Target, a DUF1292 domain-containing protein from Bacillales: MTSYSREDLSWTSDLKEAFDGDVELQDEQGHAIRMELEAEFKVGEQRYAVLRRPGAAAGEHELYHVSSSTDGEISITTIEDDDEWEDISELYDECTLPEEL

Starting nanobody: QVKLEESGGGLVQAGGSLRLSCAASGRTFSIHAMGWFRQTPGKERELVAAISWGRDRTHYADSVKGRFTISRDNAKSTVYLQMNSLKPEDTAVYYCAAIDFYREETYWGPGTQVTVSS

Structure prediction before any mutation:
């Protein structure tokens, strides 16, 4: 298990600047789904996005990898490593806790 | 934009109870935490209690621990502050706040007066 501290997370704006606040993904049938950008950040060299589906229940969000191609295109992909997903989700939650007030 | 509206303030005797409510509307998808602050004349606004939106995590000022309880109803985008065993020093204007840590924005309600008589 990787141990993180809040200092390991840095907020980023790649998606916010590129997509004006909304992000499009494709469903299993190739249809566009507009997602709401809750946040984006990096940990080390890996970038992440926190997205919400339109009409999602309160407290439900989805975490994705963000990467750039050599052409500068932004890719948003599933995090396949469940341990990574859990560790990064927990880190994000710690950076958005009420104690940070 | 997020709009906040508080209710539930008033006058109460020491040892009594009040329940504050704060309803949020607008673009609430980006809000990470909501909370209550209070302010007395001549002093800075101070945190009273806060709650996360995505998890059941709470934080309380030492002066209110054990007496105040913050809770939420996510379906109504509403947070509550149950204030028990009230003391005269709890007298203040209570403000609801909603926090977006990513965009570094804090939204404030207009405030509600709580007065605790001895």
């Amino acid at each position: 298990m990787t141990s993180y501290s809040r200092e390991d997370l840095s907020w980023t704006s790649d998606l916010k600047e590129a997509f004006d606040g909304d992000v499009e993904l494709q469903d299993e049938q190739g249809h566009a789904i507009r997602m709401e950008l809750e946040a984006e950040f990096k940990v080390g060299e890996q970038r992440y996005a926190v997205l919400r589906r339109p009409g999602a229940a309160a407290g439900e969000h989805e975490l994705y990898h963000v990467s750039s191609s050599t052409d500068g295109e932004i890719s948003i992909t599933t995090i396949e490593d469940d341990d990574e997903w859990e560790d990064i989700s927990e880190l994000y939650d710690e950076c958005t806790l009420p104690e940070e007030l | 934009q997020v709009k906040l509206e508080e209710s539930g303030g008033g006058l109460v005797q020491a040892g009594g109870s009040l329940r504050l409510s704060c309803a949020a509307s607008g673009r609430t998808f980006s809000i990470h935490a909501m909370g209550w602050f209070r302010q007395t004349p001549g002093k800075e606004r101070e945190l009273v209690a806060a709650i996360s939106w995505g998890r059941d995590r709470t934080h309380y000022a030492d002066s209110v621990k054990g007496r105040f309880t913050i809770s939420r109803d996510n379906a109504k985008s509403t947070v509550y502050l149950q204030m028990n065993s009230l003391k005269p020093e709890d007298t203040a204007v209570y403000y609801c706040a909603a926090i977006d840590f990513y965009r570094e924005e804090t939204y404030w309600g207009p405030g509600t007066q709580v007065t605790v008589s001895s």

The site was a largely acidic patch of the target, built from strand residues E36 to E40, a helical stretch from Y92 to T96 and the tail after it, with W11, T12 and K16 along one side. The nanobody began with CDR1 against the strand and helix, CDR2 near D93 and the tail, and CDR3 reaching from the tail to W11. Numbering is sequential along each chain. The structures and binding effects described here are plausible, but all were computed and none measured.

The first design combined S52I and R55D in CDR2 and was predicted to bind far more weakly than the starting baseline. S52 had only grazed the target's P98, while R55 had formed a salt bridge with D93. No reliable pose emerged, perhaps because an attraction had been swapped for two negative charges side by side.

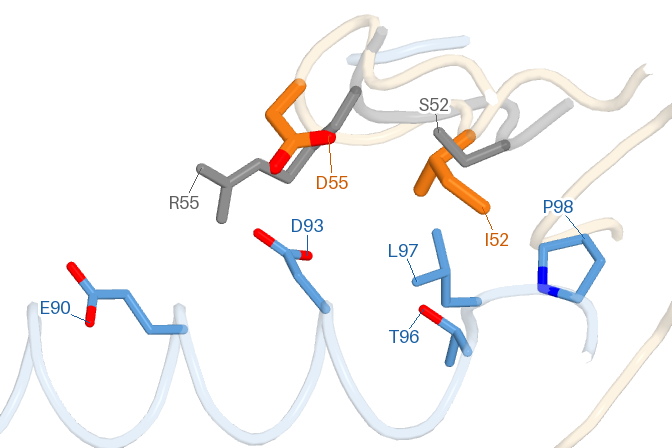
S52I and R55D near the target's D93 and P98, with old side chains in gray, new ones in orange and target residues in blue. The close-ups each come from a single predicted structure, whose polar contacts are dashed; only those that persist from model to model count as bonds in the text.

R55G with F101I in CDR3 gave weaker predicted binding. Glycine gave up the bridge to the target's D93. F101 had lain against the target's T96, L97, E100 and L101, whereas the smaller isoleucine met W11 and T96 in a shifted pose. Either loss could have mattered.

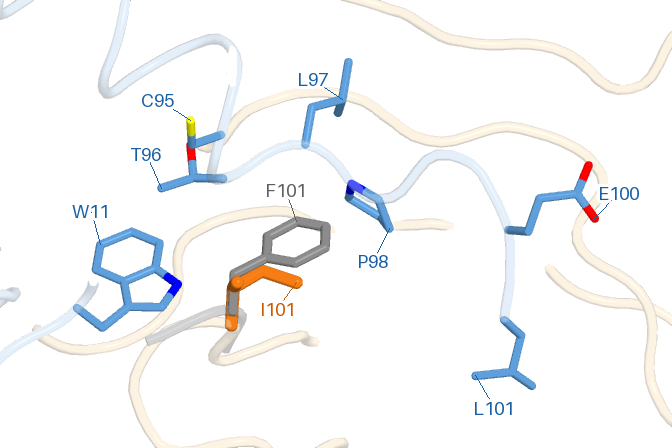
F101I among the target's W11, T96, L97 and E100.

A design carrying F29P, G54L and Y102D was predicted to bind much more weakly, and could not be placed with confidence. In CDR1, F29 had rested on the target's E36 and L37, while G54 in CDR2 hardly touched anything. Y102 in CDR3 had packed against the target's W11, T12, K16, A39 and E40, hydrogen bonding to E40 and the T12 backbone. Aspartate offered no ring and would bring negative charge toward E40.

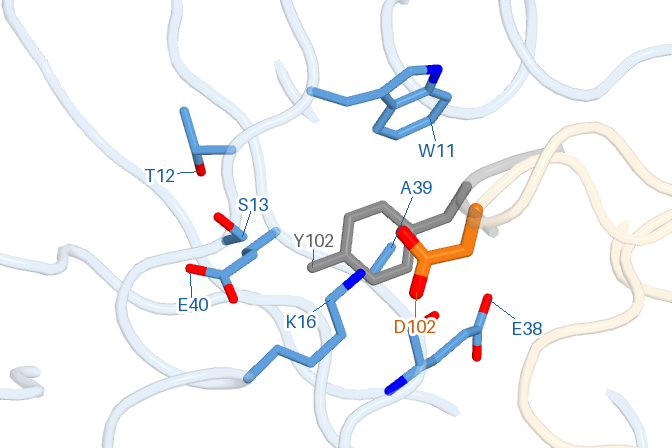
Y102D laid onto the earlier pose, beside the target's W11, T12, K16 and E40.

Predicted binding was weaker with F29Y and S52N. Tyrosine kept the old contacts and added the target's R52, and asparagine hydrogen bonded to the T96 backbone. Elsewhere, though, the binder's R57 lost its salt bridge to E99 and its H59 came off P98, so local gains may have been paid for along the tail.

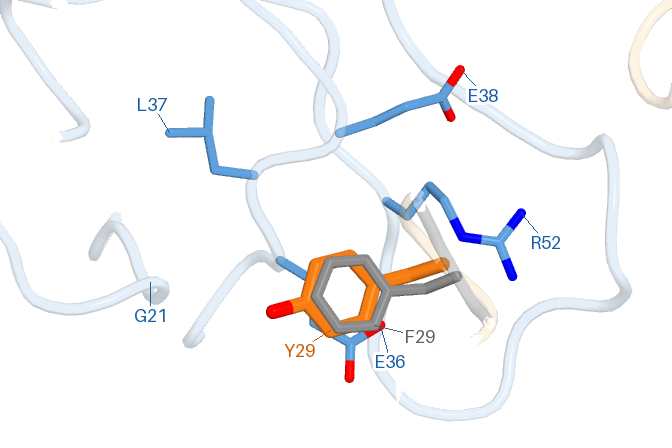
F29Y by the target's E36, L37 and R52.

The pair R55Y and F101Y was also predicted to bind more weakly. Y55 still leaned on the target's D93 but had no charge to pair with it. Y101 gained a hydrogen bond to the L97 backbone and lost touch with the target's L101, a trade that apparently could not rescue the design.

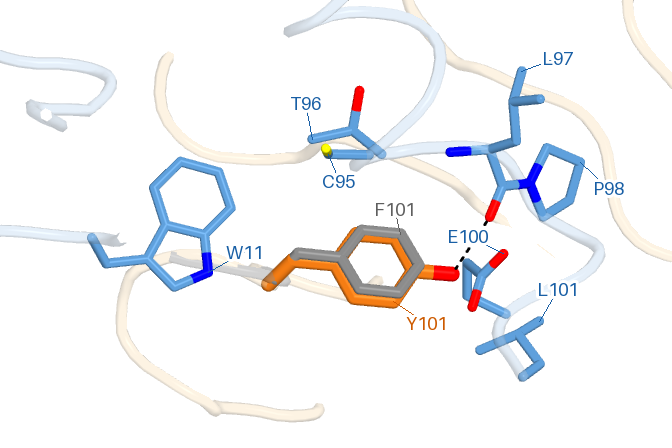
F101Y alongside the target's T96, L97, E100 and L101.

F101D and Y102K together left predicted binding far weaker, with no dependable pose. Both CDR3 rings had given way to charged side chains. Lysine might seem a good partner for the target's E40, but it would also approach K16, and neither replacement offered a broad, flat packing surface.

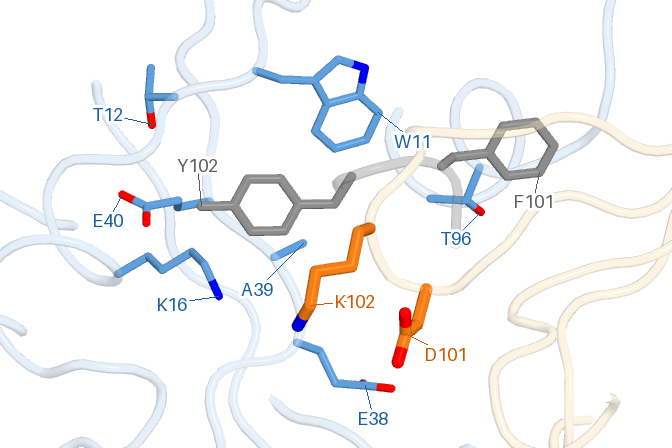
F101D and Y102K near the target's W11, K16, E40 and T96.

With R55T, Y102H and R103L, the nanobody was expected to bind much more weakly. R103 in CDR3 had hydrogen bonded to the backbone of the target's L37 and E38, which a leucine side chain cannot do. The D93 bridge and the tyrosine went too, and without a settled pose their costs could not be separated.

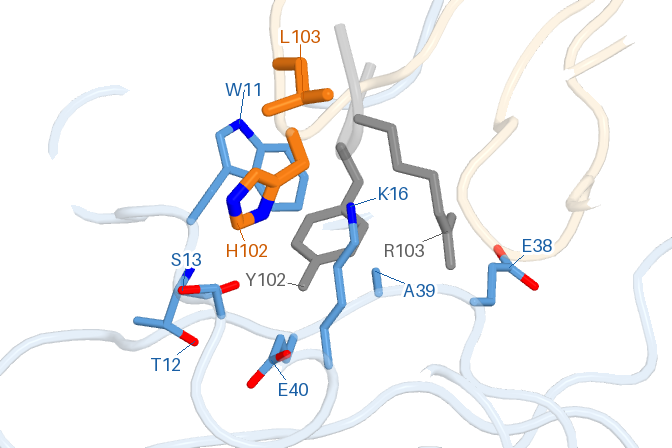
Y102H and R103L near the target's W11, E38, A39 and E40.

Next came I51H, G54V and Y102N, predicted to bind far more weakly. The two CDR2 positions had only brushed the target, though changing them could have distorted the loop. Asparagine can hydrogen bond but lacks tyrosine's reach. The complex was too uncertain to show which mattered.

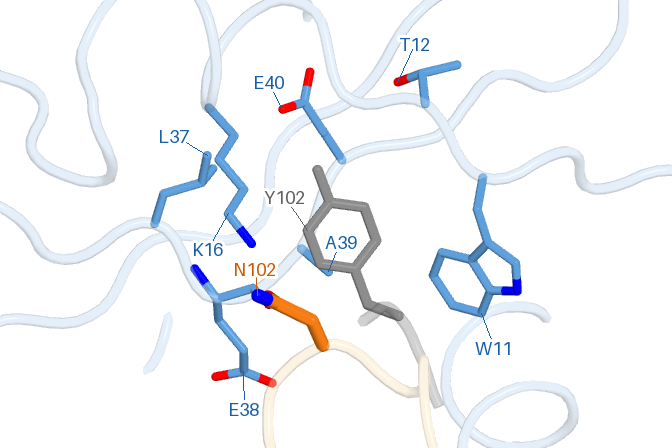
Y102N beside the target's W11, T12 and E40.

Enlarging two CDR1 rings, through F29W and H32Y, made predicted binding much weaker. H32 had hydrogen bonded to the target's Y92 and sat against T96, while F29 covered E36 and L37. Crowding is a possible explanation, but there was no trustworthy pose to confirm it.

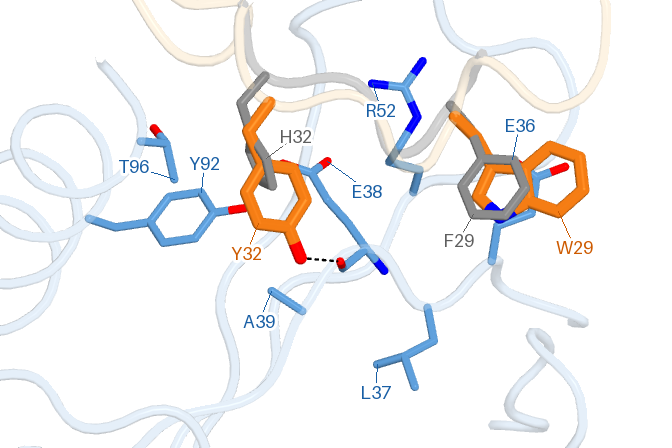
F29W and H32Y by the target's E36, L37, Y92 and T96.

A50G, T58D and Y102H yielded another design predicted to bind far more weakly, its position unresolved. In CDR2, glycine removed the methyl group that had touched the target's P98, and aspartate put negative charge near E99. Histidine kept a ring at 102, but a shorter, more polar one.

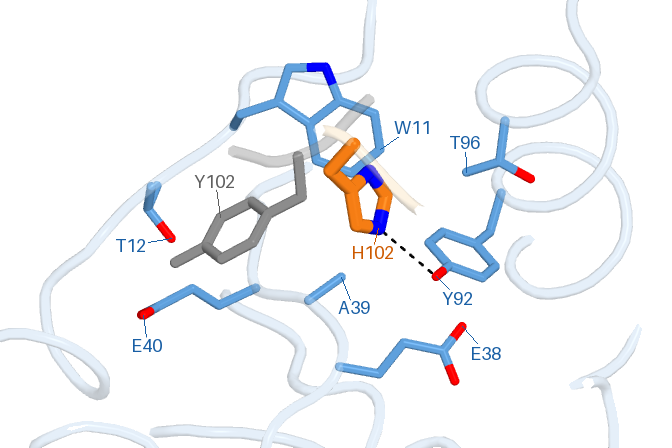
Y102H with the target's W11, T12, A39 and E40.

When Y102H was paired with only S52G, computed binding was again much weaker and no clear pose formed. Since S52 had made so little contact, suspicion fell on the lost tyrosine, although glycine could also have loosened CDR2.

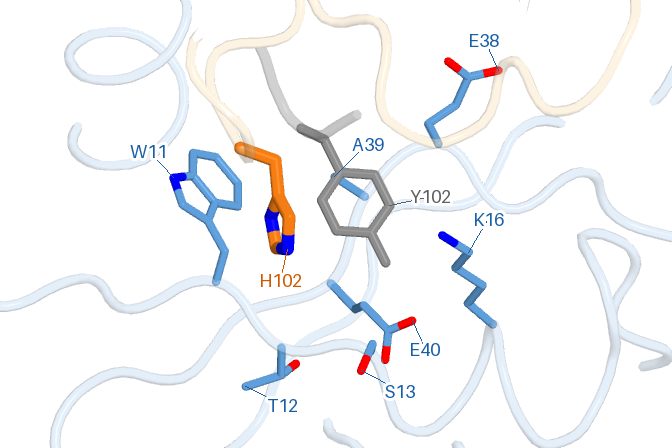
Y102H near the target's T12, K16 and E40.

The combination of S52D, R55T and Y102N was predicted to bind far more weakly as well. It made CDR2 more negative beside an acidic helix and removed the tyrosine's packing. Both seem unhelpful, but no firm placement was available to check.

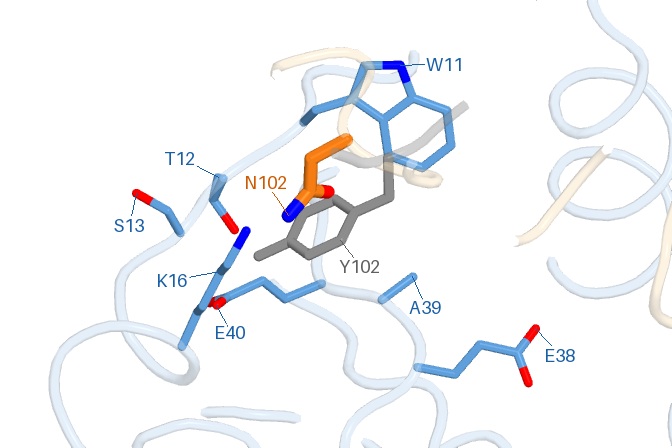
Y102N amid the target's W11, K16, A39 and E40.

Two arginines, I51R and Y102R, brought much weaker predicted binding and no convincing pose. Positive charge alone evidently did not satisfy this acidic target. The binder's position 51 usually faces the nanobody core, where arginine fits poorly, and arginine at 102 may have been a poor substitute for the ring against W11.

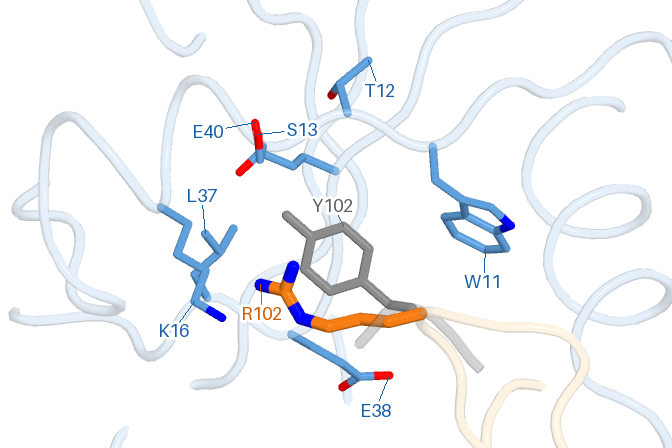
Y102R next to the target's W11, K16, E38 and E40.

S30D and H32M in CDR1, with W53Q in CDR2, produced a design predicted to bind more tightly, and it became the baseline. W53 had barely reached the target's A58 and G59. In a shifted pose, Q53 nestled against E38, Y92 and T96, and its backbone hydrogen bonded to T96. D30, previously out of contact, made a backbone hydrogen bond to the target's R52 but sat near the like-charged E36. M32 gave up the histidine's contacts.

The shift also broke the binder's R55 salt bridge, while its S52 now hydrogen bonded to D93 and its R27 paired with E36. The new seating probably explained the gain, though no single edit could be credited.

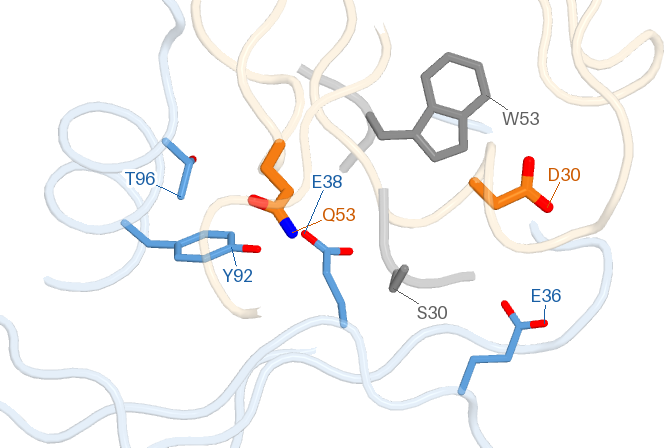
W53Q and S30D near the target's E36, E38, Y92 and T96, with the old binder laid onto the new pose.

Adding R57L and T58M in CDR2 was predicted to tighten binding further, and both edits joined the baseline. R57 no longer had a salt bridge, and leucine packed on the same target residues, D93, E94 and L97. A compact hydrophobic group may have suited L97 better. Methionine, like threonine, only skimmed L97, while the binder's I31 gained contact with E36. These small changes did not fully explain the result.

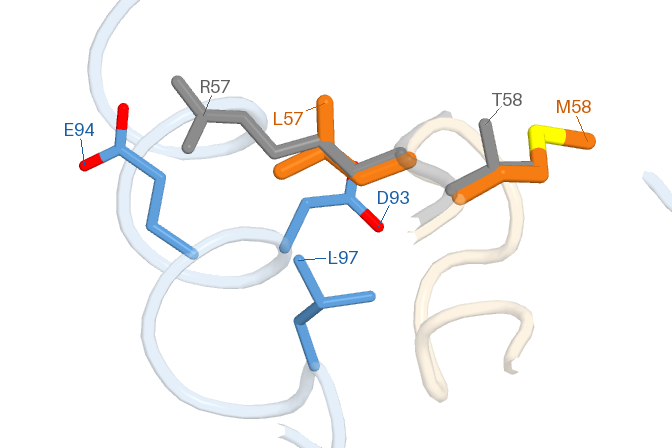
R57L and T58M by the target's D93, E94 and L97.

Restoring arginine with L57R, alongside F101L, weakened predicted binding. R57 touched only the target's E94, and the new leucine kept only T96 where phenylalanine had also covered L97 and P98. The binder's A33 slipped off P98 too, suggesting a looser hold on the tail.

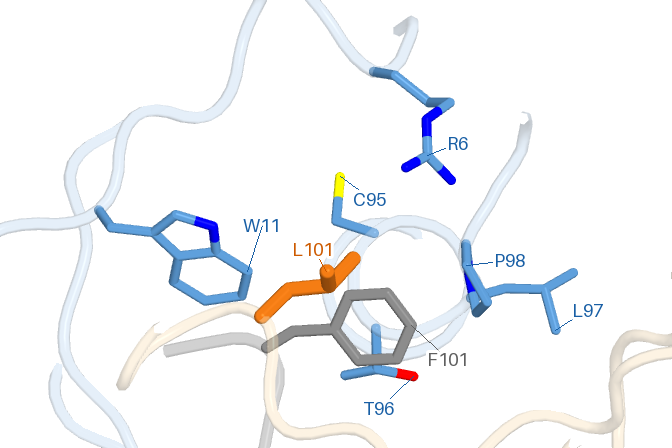
F101L near the target's T96, L97 and P98.

A33I in CDR1 with F101S was predicted to bind far more weakly than the baseline. Isoleucine met the target's T96 and L97 instead of P98. Serine hydrogen bonded to the T96 backbone but abandoned L97 and P98. Once more, a new hydrogen bond did not seem to make up for lost packing.

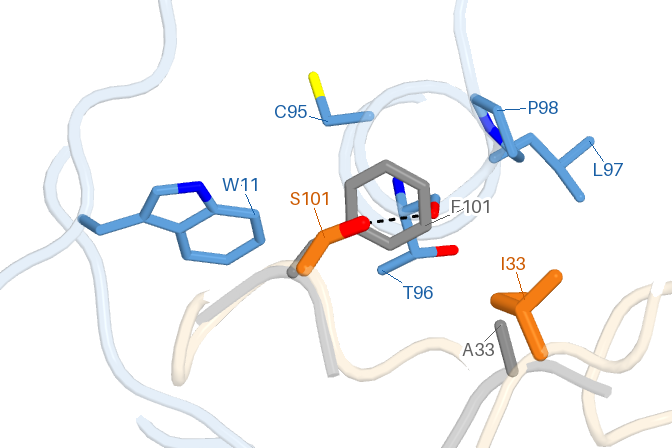
F101S and A33I around the target's T96, L97 and P98.

The best design overall carried S30D, H32M, W53Q, R57L and T58M. It had a confidently modelled interface and was predicted to bind far more tightly than the start.

Final nanobody: QVKLEESGGGLVQAGGSLRLSCAASGRTFDIMAMGWFRQTPGKERELVAAISQGRDLMHYADSVKGRFTISRDNAKSTVYLQMNSLKPEDTAVYYCAAIDFYREETYWGPGTQVTVSS

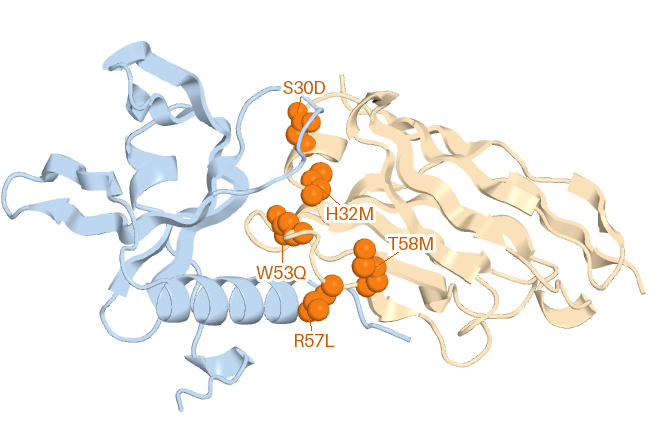
The final complex, with the target in pale blue, the binder in pale orange and side chains that differ from the start as orange spheres.

The predictions favored a binder with two aromatic anchors in CDR3: tyrosine at 102, packed by the target's W11 and bonded to T12 and E40, and phenylalanine at 101, spread over T96, L97 and P98. Every design that replaced either fared worse, though always with other edits present. Beside them, R103 bonded to the target's strand backbone. The favored CDR2 had serine at 52 bonding to D93, glutamine at 53 against Y92 and T96, and leucine at 57 on L97, while small alanines at 33 and 50 met P98.

The things to avoid were trading the anchor rings for small or charged side chains, enlarging the CDR1 rings, and adding positive charge merely because the target is acidic. Overall, the models favored close packing and backbone hydrogen bonds, even at the price of a salt bridge.